An isoleucine stands out on this target: a greasy side chain exposed in a loop, with two acidic residues directly after it in the sequence. Any binder that settles here has to satisfy a nonpolar surface and a cluster of negative charge side by side. The target is a cold shock domain-containing protein from Cryomorphaceae, and the sequence shown may be one domain of it. Cold shock domains are small β-barrels, best known for binding nucleic acids. The binder is a nanobody, a single antibody domain that makes most of its contacts through three loops, CDR1 to CDR3.

The structures and the verdicts on binding are all computed; they express how good each interface is predicted to be, and no experiment stands behind them.

Target sequence: MSADKELRKGKVKFYIDEKLFGFLNDLETDREIYIPVAGLIDEIRKNDIVSYREVDGTNGPEAIDVKITKL

Starting nanobody: QVQLVESGGGLVRTGGSLRLSCAASGSTSGLAAFKWYRQAPGLQREWIATILSTGRTFYASSVEGRFTGSRENEETVYLYLNNLEPEDTAVYYCEVYDRRDDRWYWGQGTQVTVSS

Predicted structure:
Amino acid sequence: MSADKELRKGKVKFYIDEKLFGFLNDLETDREIYIPVAGLIDEIRKNDIVSYREVDGTNGPEAIDVKITKL
Amino acid sequence: QVQLVESGGGLVRTGGSLRLSCAASGSTSGLAAFKWYRQAPGLQREWIATILSTGRTFYASSVEGRFTGSRENEETVYLYLNNLEPEDTAVYYCEVYDRRDDRWYWGQGTQVTVSS
């Protein structure tokens, strides 16, 4: 397991099934983070609270290991 | 611990079909999403499908309409490969996320070879 991956929490801004992507806002920093379909562990919808890890993707930062969680 | 074993690969002619299986064993009560990847010689590993614990599936555009993923139960998924082309030749891997230990587990892969 990579030591450079911090588990963070975010709120799903939107996720568009037919386009295979969405965005979340990080709950601490309010940064907007891209969610590719390959990053999903759970099905997500607008306003879901998720945990995720940020990685460098091809076109900037993106969320992986995106899971439904509680706050 | 979780062990994954892929199976069902083989040699098939262009236009043919195969069914790949991915079976988890061991401590499987926390399993969540399964993913299918493939890697052809000299190329980067390519994500091709995700199968969520609910059975909902997503596909890369390169395989949409030709491949179908399904989930038999918490421990087993399939990938049904139809209308195979030589470009689909690759080692096919599955991986599964285990919520209980926050880890991904990989299988050893199964070879799919599509001849013209």

Residues are counted sequentially along each chain, not by an antibody numbering scheme. The isoleucine is the target's I41, and the acids are D42 and E43. Nearby lie the target's L20, V37, A38 and L40, which are nonpolar, along with the acids D17 and D65 and the basic K67.

In the starting model, the binder's A33, Y97 and W104 rest against I41. W47, from the nanobody framework, covers V37 and A38, and F58 also touches V37. L52 lies on D42 and E43. Two arginines answer the acids: R56 forms salt bridges with D17 and E43, and R99 forms one with D42. This design is the first baseline; each candidate is compared with the best design so far.

## Candidate 1: K35F/D102L

The K35F/D102L variant is dropped: it is predicted to bind the target far worse. In the baseline, K35 in CDR1 uses its side chain to hydrogen-bond to the backbone of the target's A38, while D102 in CDR3 forms a salt bridge with the target's R53. The variant's model does not settle into a trustworthy placement, so no new contacts can be read. A likely reason is that phenylalanine and leucine, both nonpolar, can replace neither the hydrogen bond nor the charge pair. The two substitutions are not separated here.

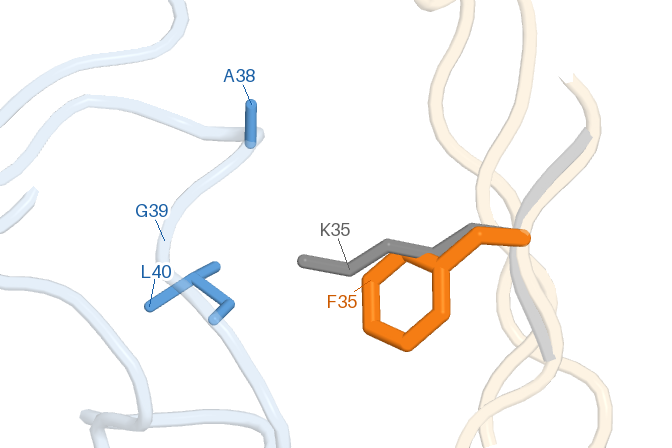
K35F in close-up, laid onto the earlier design's pose, with the old side chain gray, the new one orange and the target's A38, G39 and L40 blue. The close-ups each come from a single predicted structure, whose polar contacts are dashed; the text counts only contacts that most of the models share.

## Candidate 2: L52T/R56N

If L52T/R56N is made, the binder is predicted to bind the target far worse, and the baseline stands. Both positions are in CDR2. L52 lies over the target's D42 and E43; R56 touches E43 and forms salt bridges with D17 and E43. The variant yields no reliable pose to compare. Threonine is smaller and more polar than leucine, and asparagine carries no charge to pair with the acids, so a loss of both surface and charge attraction is a reasonable inference. Which loss matters more remains open.

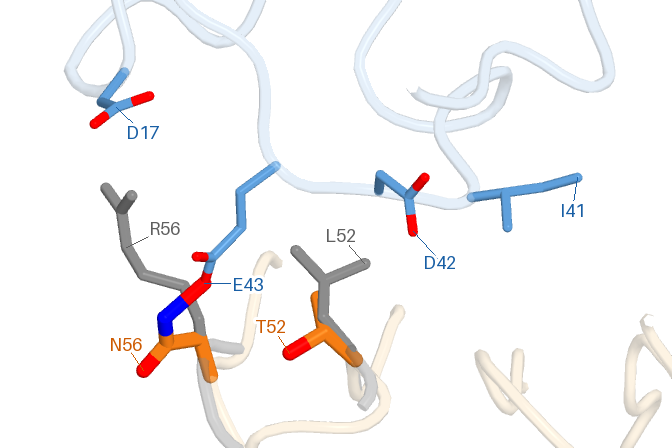
L52T and R56N in close-up, with the target's D17, I41, D42 and E43.

## Candidate 3: T50R/Y97Q

With T50R/Y97Q in place, predicted binding is far weaker than for the baseline, which is retained. T50, in CDR2, makes only slight contact with the target's L40. Y97, in CDR3, does much more: it rests against I41 and K67 and hydrogen-bonds to K67. The model offers no dependable position for either new side chain. Glutamine is polar but has no aromatic ring to lay against I41, which may contribute to the result. The added arginine at 50 could matter too, and the pair cannot tell them apart.

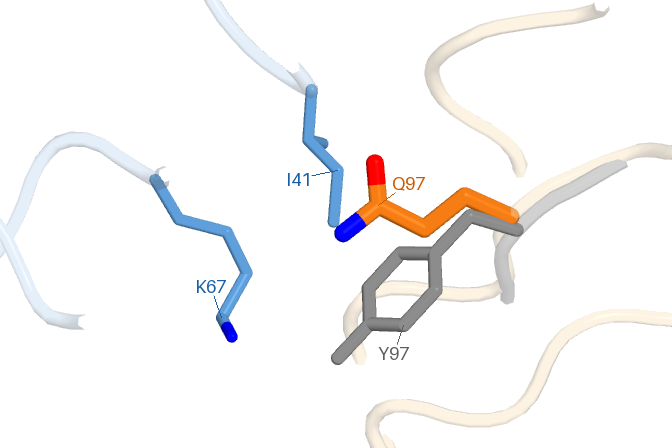
Y97Q in close-up, laid onto the earlier design's pose, with the target's I41 and K67.

## Candidate 4: L52F/T54N

Assessed as a pair, L52F/T54N gives a binder that is predicted to outperform the baseline. Both substitutions are carried forward. L52 reaches the target's D42 and E43; F52 covers these and also L40 and I41. T54 barely meets E43, whereas N54 hydrogen-bonds to it. Elsewhere, the binder's F58 gains contact with D17. The larger aromatic side chain at 52 plausibly offers more surface to the nonpolar part of the loop, while asparagine suits the acid beside it. The improvement belongs to the pair, since neither substitution is tried alone.

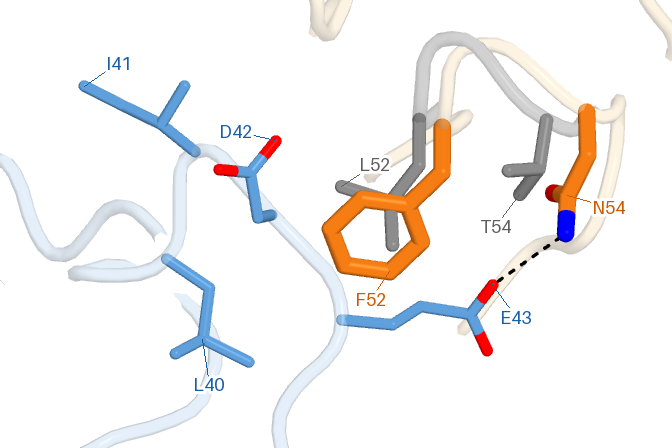
L52F and T54N in close-up, with the target's L40, I41, D42 and E43.

## Candidate 5: R99A

It is R99A that is being evaluated, and the resulting binder is predicted to be looser on the target than the baseline, so R99 stays. In the baseline, this CDR3 arginine forms a salt bridge with the target's D42. Alanine makes no lasting contact with the target. As this is a single substitution, the predicted loss can be assigned to position 99. The simplest inference is that a small, uncharged side chain gives up the attraction to D42.

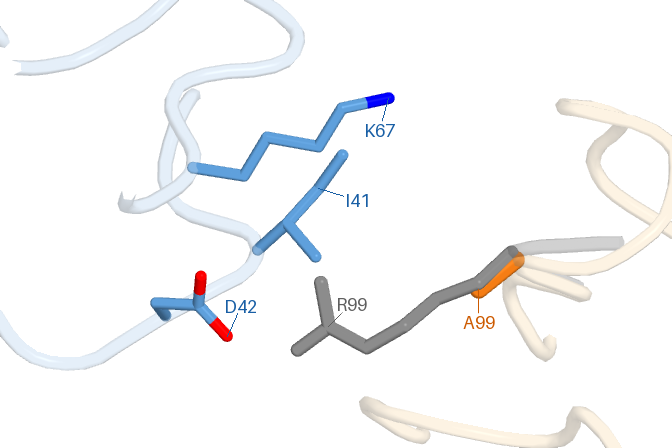
R99A in close-up, with the target's I41, D42 and K67.

## Candidate 6: R99V

The R99V variant is set aside, as it is predicted to bind the target worse. The same salt bridge between the binder's R99 and the target's D42 is at stake, and V99 finds no stable contact to replace it. Valine is bulkier and greasier than alanine, yet it meets the same fate. That suggests the missing feature is positive charge rather than a little more nonpolar bulk. The baseline keeps its arginine.

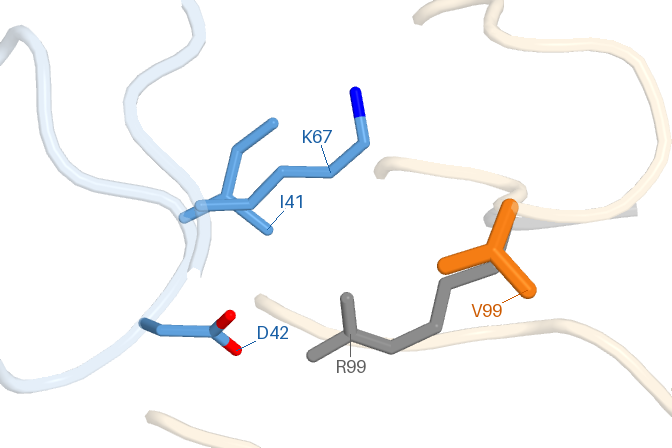
R99V in close-up, with the target's I41, D42 and K67.

## Candidate 7: F52P/W104T

If F52P/W104T is made, the binder is predicted to bind the target far worse; the baseline is unchanged. F52 covers the target's L40, I41, D42 and E43. W104, in CDR3, rests on I41 and hydrogen-bonds to D65. The variant's pose is too uncertain for its contacts to be read. Both substitutions remove an aromatic side chain from around I41 and put a smaller one in its place, so lost nonpolar surface is a fair inference. The candidate does not show how the damage divides between the two positions.

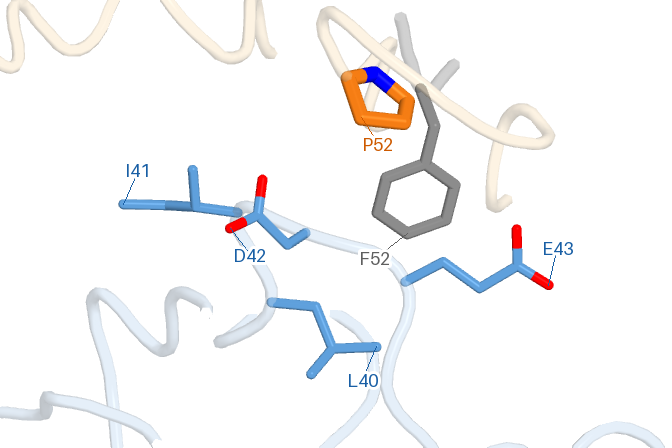
F52P in close-up, with the target's L40, I41, D42 and E43.

## Candidate 8: R56Y/F58I

With R56Y/F58I in place, binding to the target is predicted to be weaker than for the baseline, which carries on. R56 has salt bridges with the target's D17 and E43. Y56 still touches both acids and hydrogen-bonds to D17, but it has no charge to offer. F58 lies against D17, L20 and V37; I58 keeps only V37. The inferred cost is reduced charge pairing at 56 together with reduced aromatic surface at 58, in proportions this pair cannot reveal.

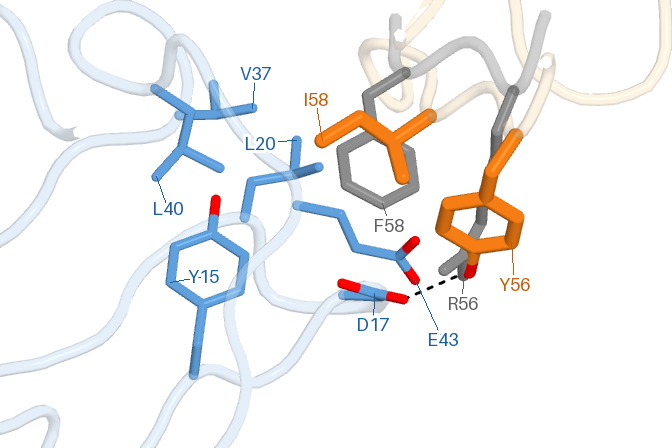
R56Y and F58I in close-up, with the target's Y15, D17, L20, V37, L40 and E43.

## Candidate 9: R56N/W104F

Assessed together, R56N/W104F gives a binder that is predicted to perform about like the baseline. With no gain to justify a change, the baseline is kept. N56 loses both salt bridges but touches the target's E43 and hydrogen-bonds to it. F104 still rests on I41 and now on D65, without the tryptophan's hydrogen bond to D65. The binder's F58 also loses its contact with D17. A plausible reading is that asparagine's polarity and phenylalanine's aromatic ring preserve enough of the original chemistry, although a gain at one position could be hiding a loss at the other.

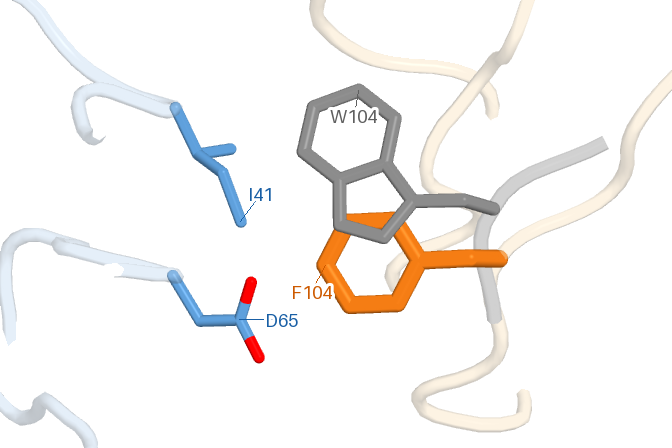
W104F in close-up, with the target's I41 and D65.

## Candidate 10: D98S/D102E

It is D98S/D102E that is being evaluated, and the resulting binder is predicted to be tighter on the target than the baseline. Both CDR3 substitutions are carried forward. The contacts do not explain why. Neither D98 nor S98 holds a stable contact with the target. D102, no longer paired with the target's R53 in the baseline model, only grazes K67, and E102 lacks even that. In chemical terms, serine removes a negative charge while glutamate keeps one on a longer side chain. Whether either change drives the improvement is unresolved.

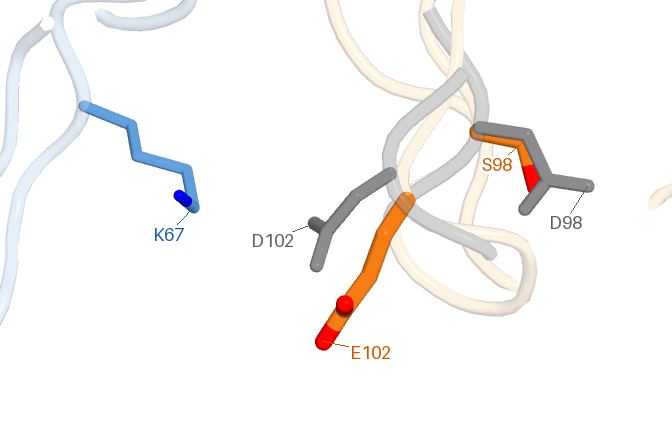
D98S and D102E in close-up, with the target's K67.

## Candidate 11: A33P

The A33P variant is kept: it is predicted to bind the target better. Made alone, this CDR1 substitution can be credited with the improvement. Its contacts give little explanation, because A33 and P33 both rest on the target's I41, and the binder's F52 even loses its own contact with I41. Proline is nonpolar, like alanine, but less flexible. It may steady the loop, though that is an inference the contacts cannot confirm. P33 joins the baseline.

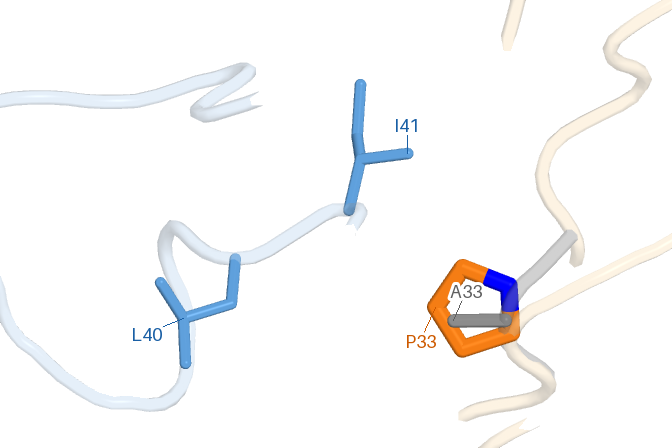
A33P in close-up, with the target's L40 and I41.

## Candidate 12: P33L/Y97F

If P33L/Y97F is made, the binder is predicted to bind the target far worse, so P33 and Y97 remain. The contacts alone would not suggest this. L33 still touches the target's I41, F97 touches I41 and K67 where Y97 touches only I41, and the binder's F58 gains V37. Phenylalanine lacks tyrosine's hydroxyl, but the baseline model shows no hydrogen bond from Y97 to the target. The cause is therefore unclear, and neither substitution can be singled out.

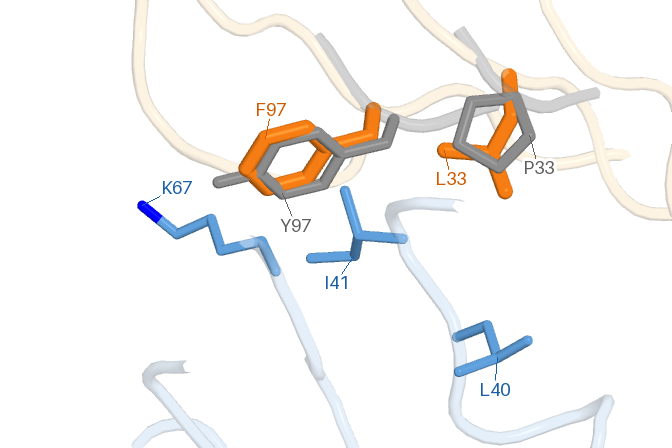
P33L and Y97F in close-up, with the target's L40, I41 and K67.

## Candidate 13: R56N/E102R

With R56N/E102R in place, predicted binding is far weaker than for the baseline, which stays as it is. R56 supplies salt bridges to the target's D17 and E43; E102 has no stable contact. No convincing pose emerges for the variant. R56N gives up a positive charge near the acids, while E102R reverses the charge at a position where the target's basic K67 and R53 are not far away. Repulsion there is possible. R56N appears in an earlier candidate predicted to match its baseline, which casts some suspicion on E102R without proving it.

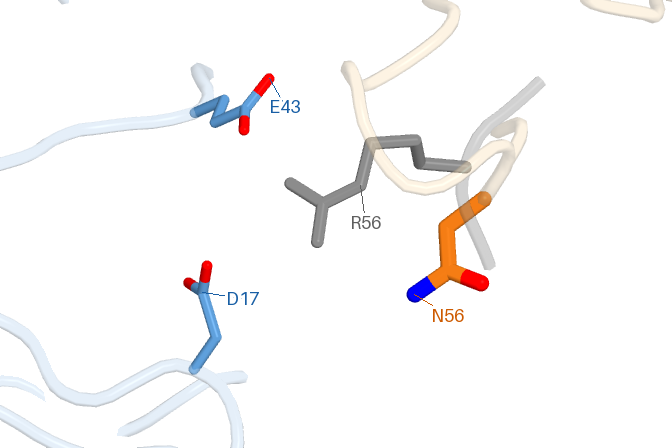
R56N in close-up, with the target's D17 and E43.

## Candidate 14: P33I/Y59W

Assessed as a pair, P33I/Y59W gives a binder that is predicted to fall far short of the baseline, and neither substitution is adopted. I33 keeps the contact with the target's I41. In CDR2, W59 brushes L20 much as Y59 does, and the binder's F58 gains contact with V37. Nothing in these contacts accounts for so large a predicted drop. The nonpolar touch on I41 is evidently not sufficient by itself.

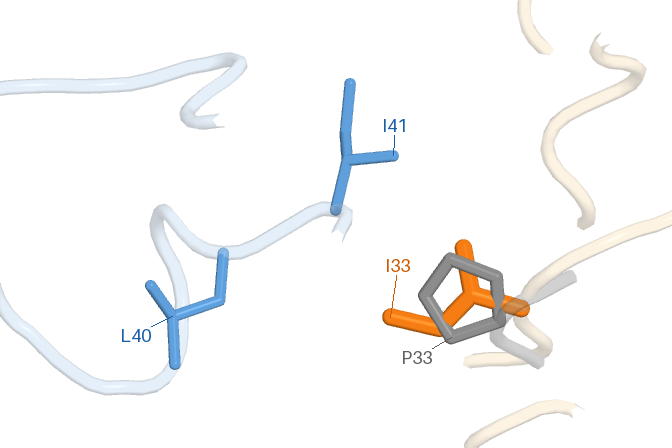
P33I in close-up, with the target's L40 and I41.

## Candidate 15: Y97D/E102I

It is Y97D/E102I that is being evaluated, and the resulting binder is predicted to be far looser on the target than the baseline, which holds. Y97 rests against the target's I41, while E102 has no stable contact. The variant has no placement firm enough to interpret. Aspartate replaces an aromatic ring with a small, charged group, a poor match for the isoleucine, and this is a likely part of the problem. The contribution of E102I is unknown.

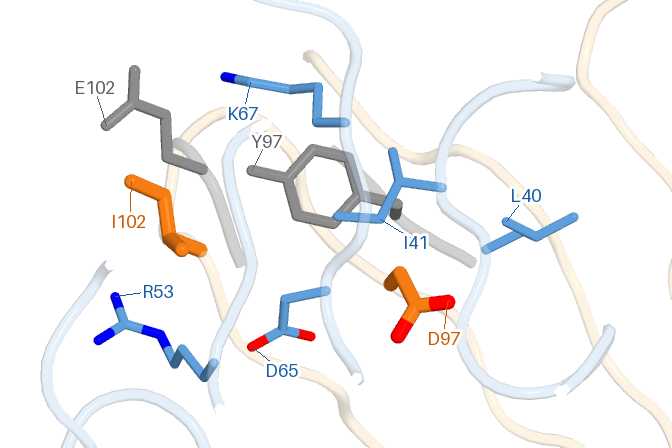
Y97D and E102I in close-up, with the target's L40, I41, R53, D65 and K67.

## Candidate 16: N54S/F58D

The N54S/F58D variant is not kept, being predicted to bind the target worse. S54 preserves the hydrogen bond to the target's E43. F58 rests on D17 and L20; D58 touches L20 and V37 instead, and the binder's R56 gains contact with D17. An acid is poorly suited to these nonpolar neighbors, and D17 nearby is negative as well. F58D is therefore the likelier source of the loss, but the pair does not isolate it.

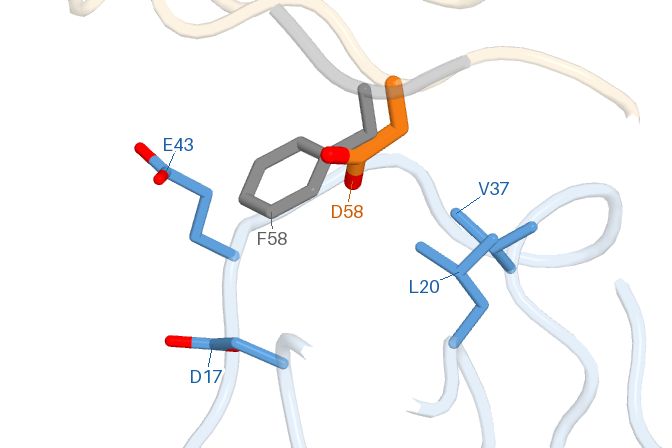
F58D in close-up, with the target's D17, L20, V37 and E43.

## Candidate 17: P33F/F52Q

If P33F/F52Q is made, the binder is predicted to bind the target worse, and the baseline keeps P33 and F52. The variant also adopts a different pose. F33 leaves I41 and lies against the target's D42, E43 and I68. F52 covers L40, D42 and E43, whereas Q52 retains only E43. Moving an aromatic ring from 52 to 33 does not appear to be an even trade. Because the whole pose shifts, the result cannot be pinned on one side chain.

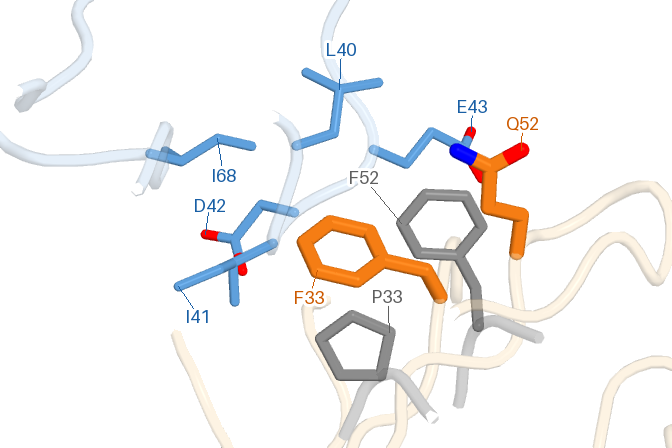
P33F and F52Q in close-up, with the target's L40, I41, D42, E43 and I68.

## Candidate 18: P33L/S53P

With P33L/S53P in place, binding to the target is predicted to be far weaker than for the baseline, which is unchanged. L33 still rests on the target's I41, and position 53 in CDR2 has no stable contact with either serine or proline. The contacts leave the result unexplained. A change in the shape of the binder's own loops is conceivable, but the model's contacts do not establish it.

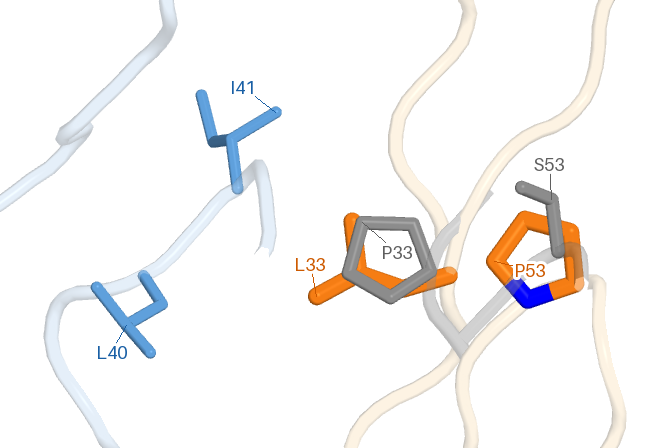
P33L and S53P in close-up, with the target's L40 and I41.

## The resulting design

The best design combines A33P, L52F, T54N, D98S and D102E, and it is predicted to bind the target far better than the starting nanobody.

Final nanobody: QVQLVESGGGLVRTGGSLRLSCAASGSTSGLAPFKWYRQAPGLQREWIATIFSNGRTFYASSVEGRFTGSRENEETVYLYLNNLEPEDTAVYYCEVYSRRDERWYWGQGTQVTVSS

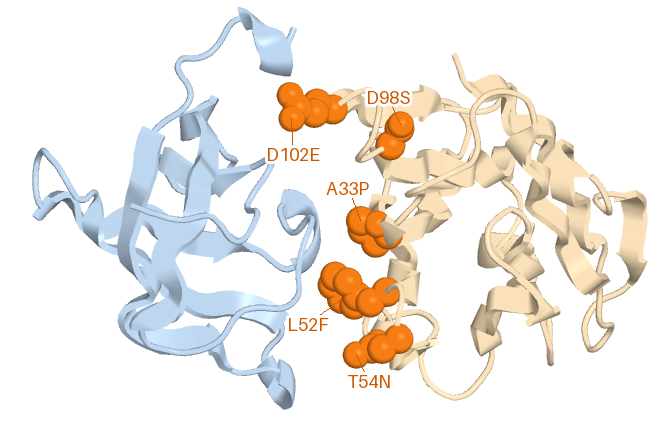
The whole final complex, with the target pale blue, the binder pale orange and the side chains that differ from the start shown as orange spheres.

## What this target wants from a binder

The predictions favor a binder that sets nonpolar and aromatic side chains around the target's I41 and positive charge against its acids.

The clearest charge requirement is at binder position 99. Arginine pairs with the target's D42, and alanine and valine, each tested alone, are both predicted to be worse. R56 pairs with D17 and E43 but seems less strict: asparagine is tolerated in one pair, though it also appears in two much poorer ones.

Position 52 favors a broad aromatic side chain over L40, D42 and E43. Phenylalanine arrives in a successful pair, while threonine, proline and glutamine all appear in losing ones. Beside it, N54 offers a polar partner for E43; serine keeps that bond, but only in a losing pair. At 58, phenylalanine looks preferable to isoleucine or aspartate, again from paired evidence.

Around I41, tyrosine at 97 and an aromatic at 104 are the safer choices. Glutamine and aspartate at 97 fall in losing pairs, as does phenylalanine, for reasons the contacts do not show. At 104, phenylalanine is tolerated in a pair, and threonine is not. Proline at 33 is favored over alanine in a direct test; leucine, isoleucine and phenylalanine there appear only in losing pairs.

K35 contributes a polar side chain that reaches the target's backbone at A38 and L40, and W47 covers L20, V37 and A38. K35 is challenged only once, in a pair, and W47 never. S98 and E102 are best kept together, since their benefit is predicted but unexplained.

What to avoid, then, is removing the positive charge that faces D42, placing acids against the nonpolar surface, or trading the aromatics at 52 and 97 for small or polar side chains. A preserved contact is also no guarantee: several candidates still touch I41 and are nonetheless predicted to bind far worse.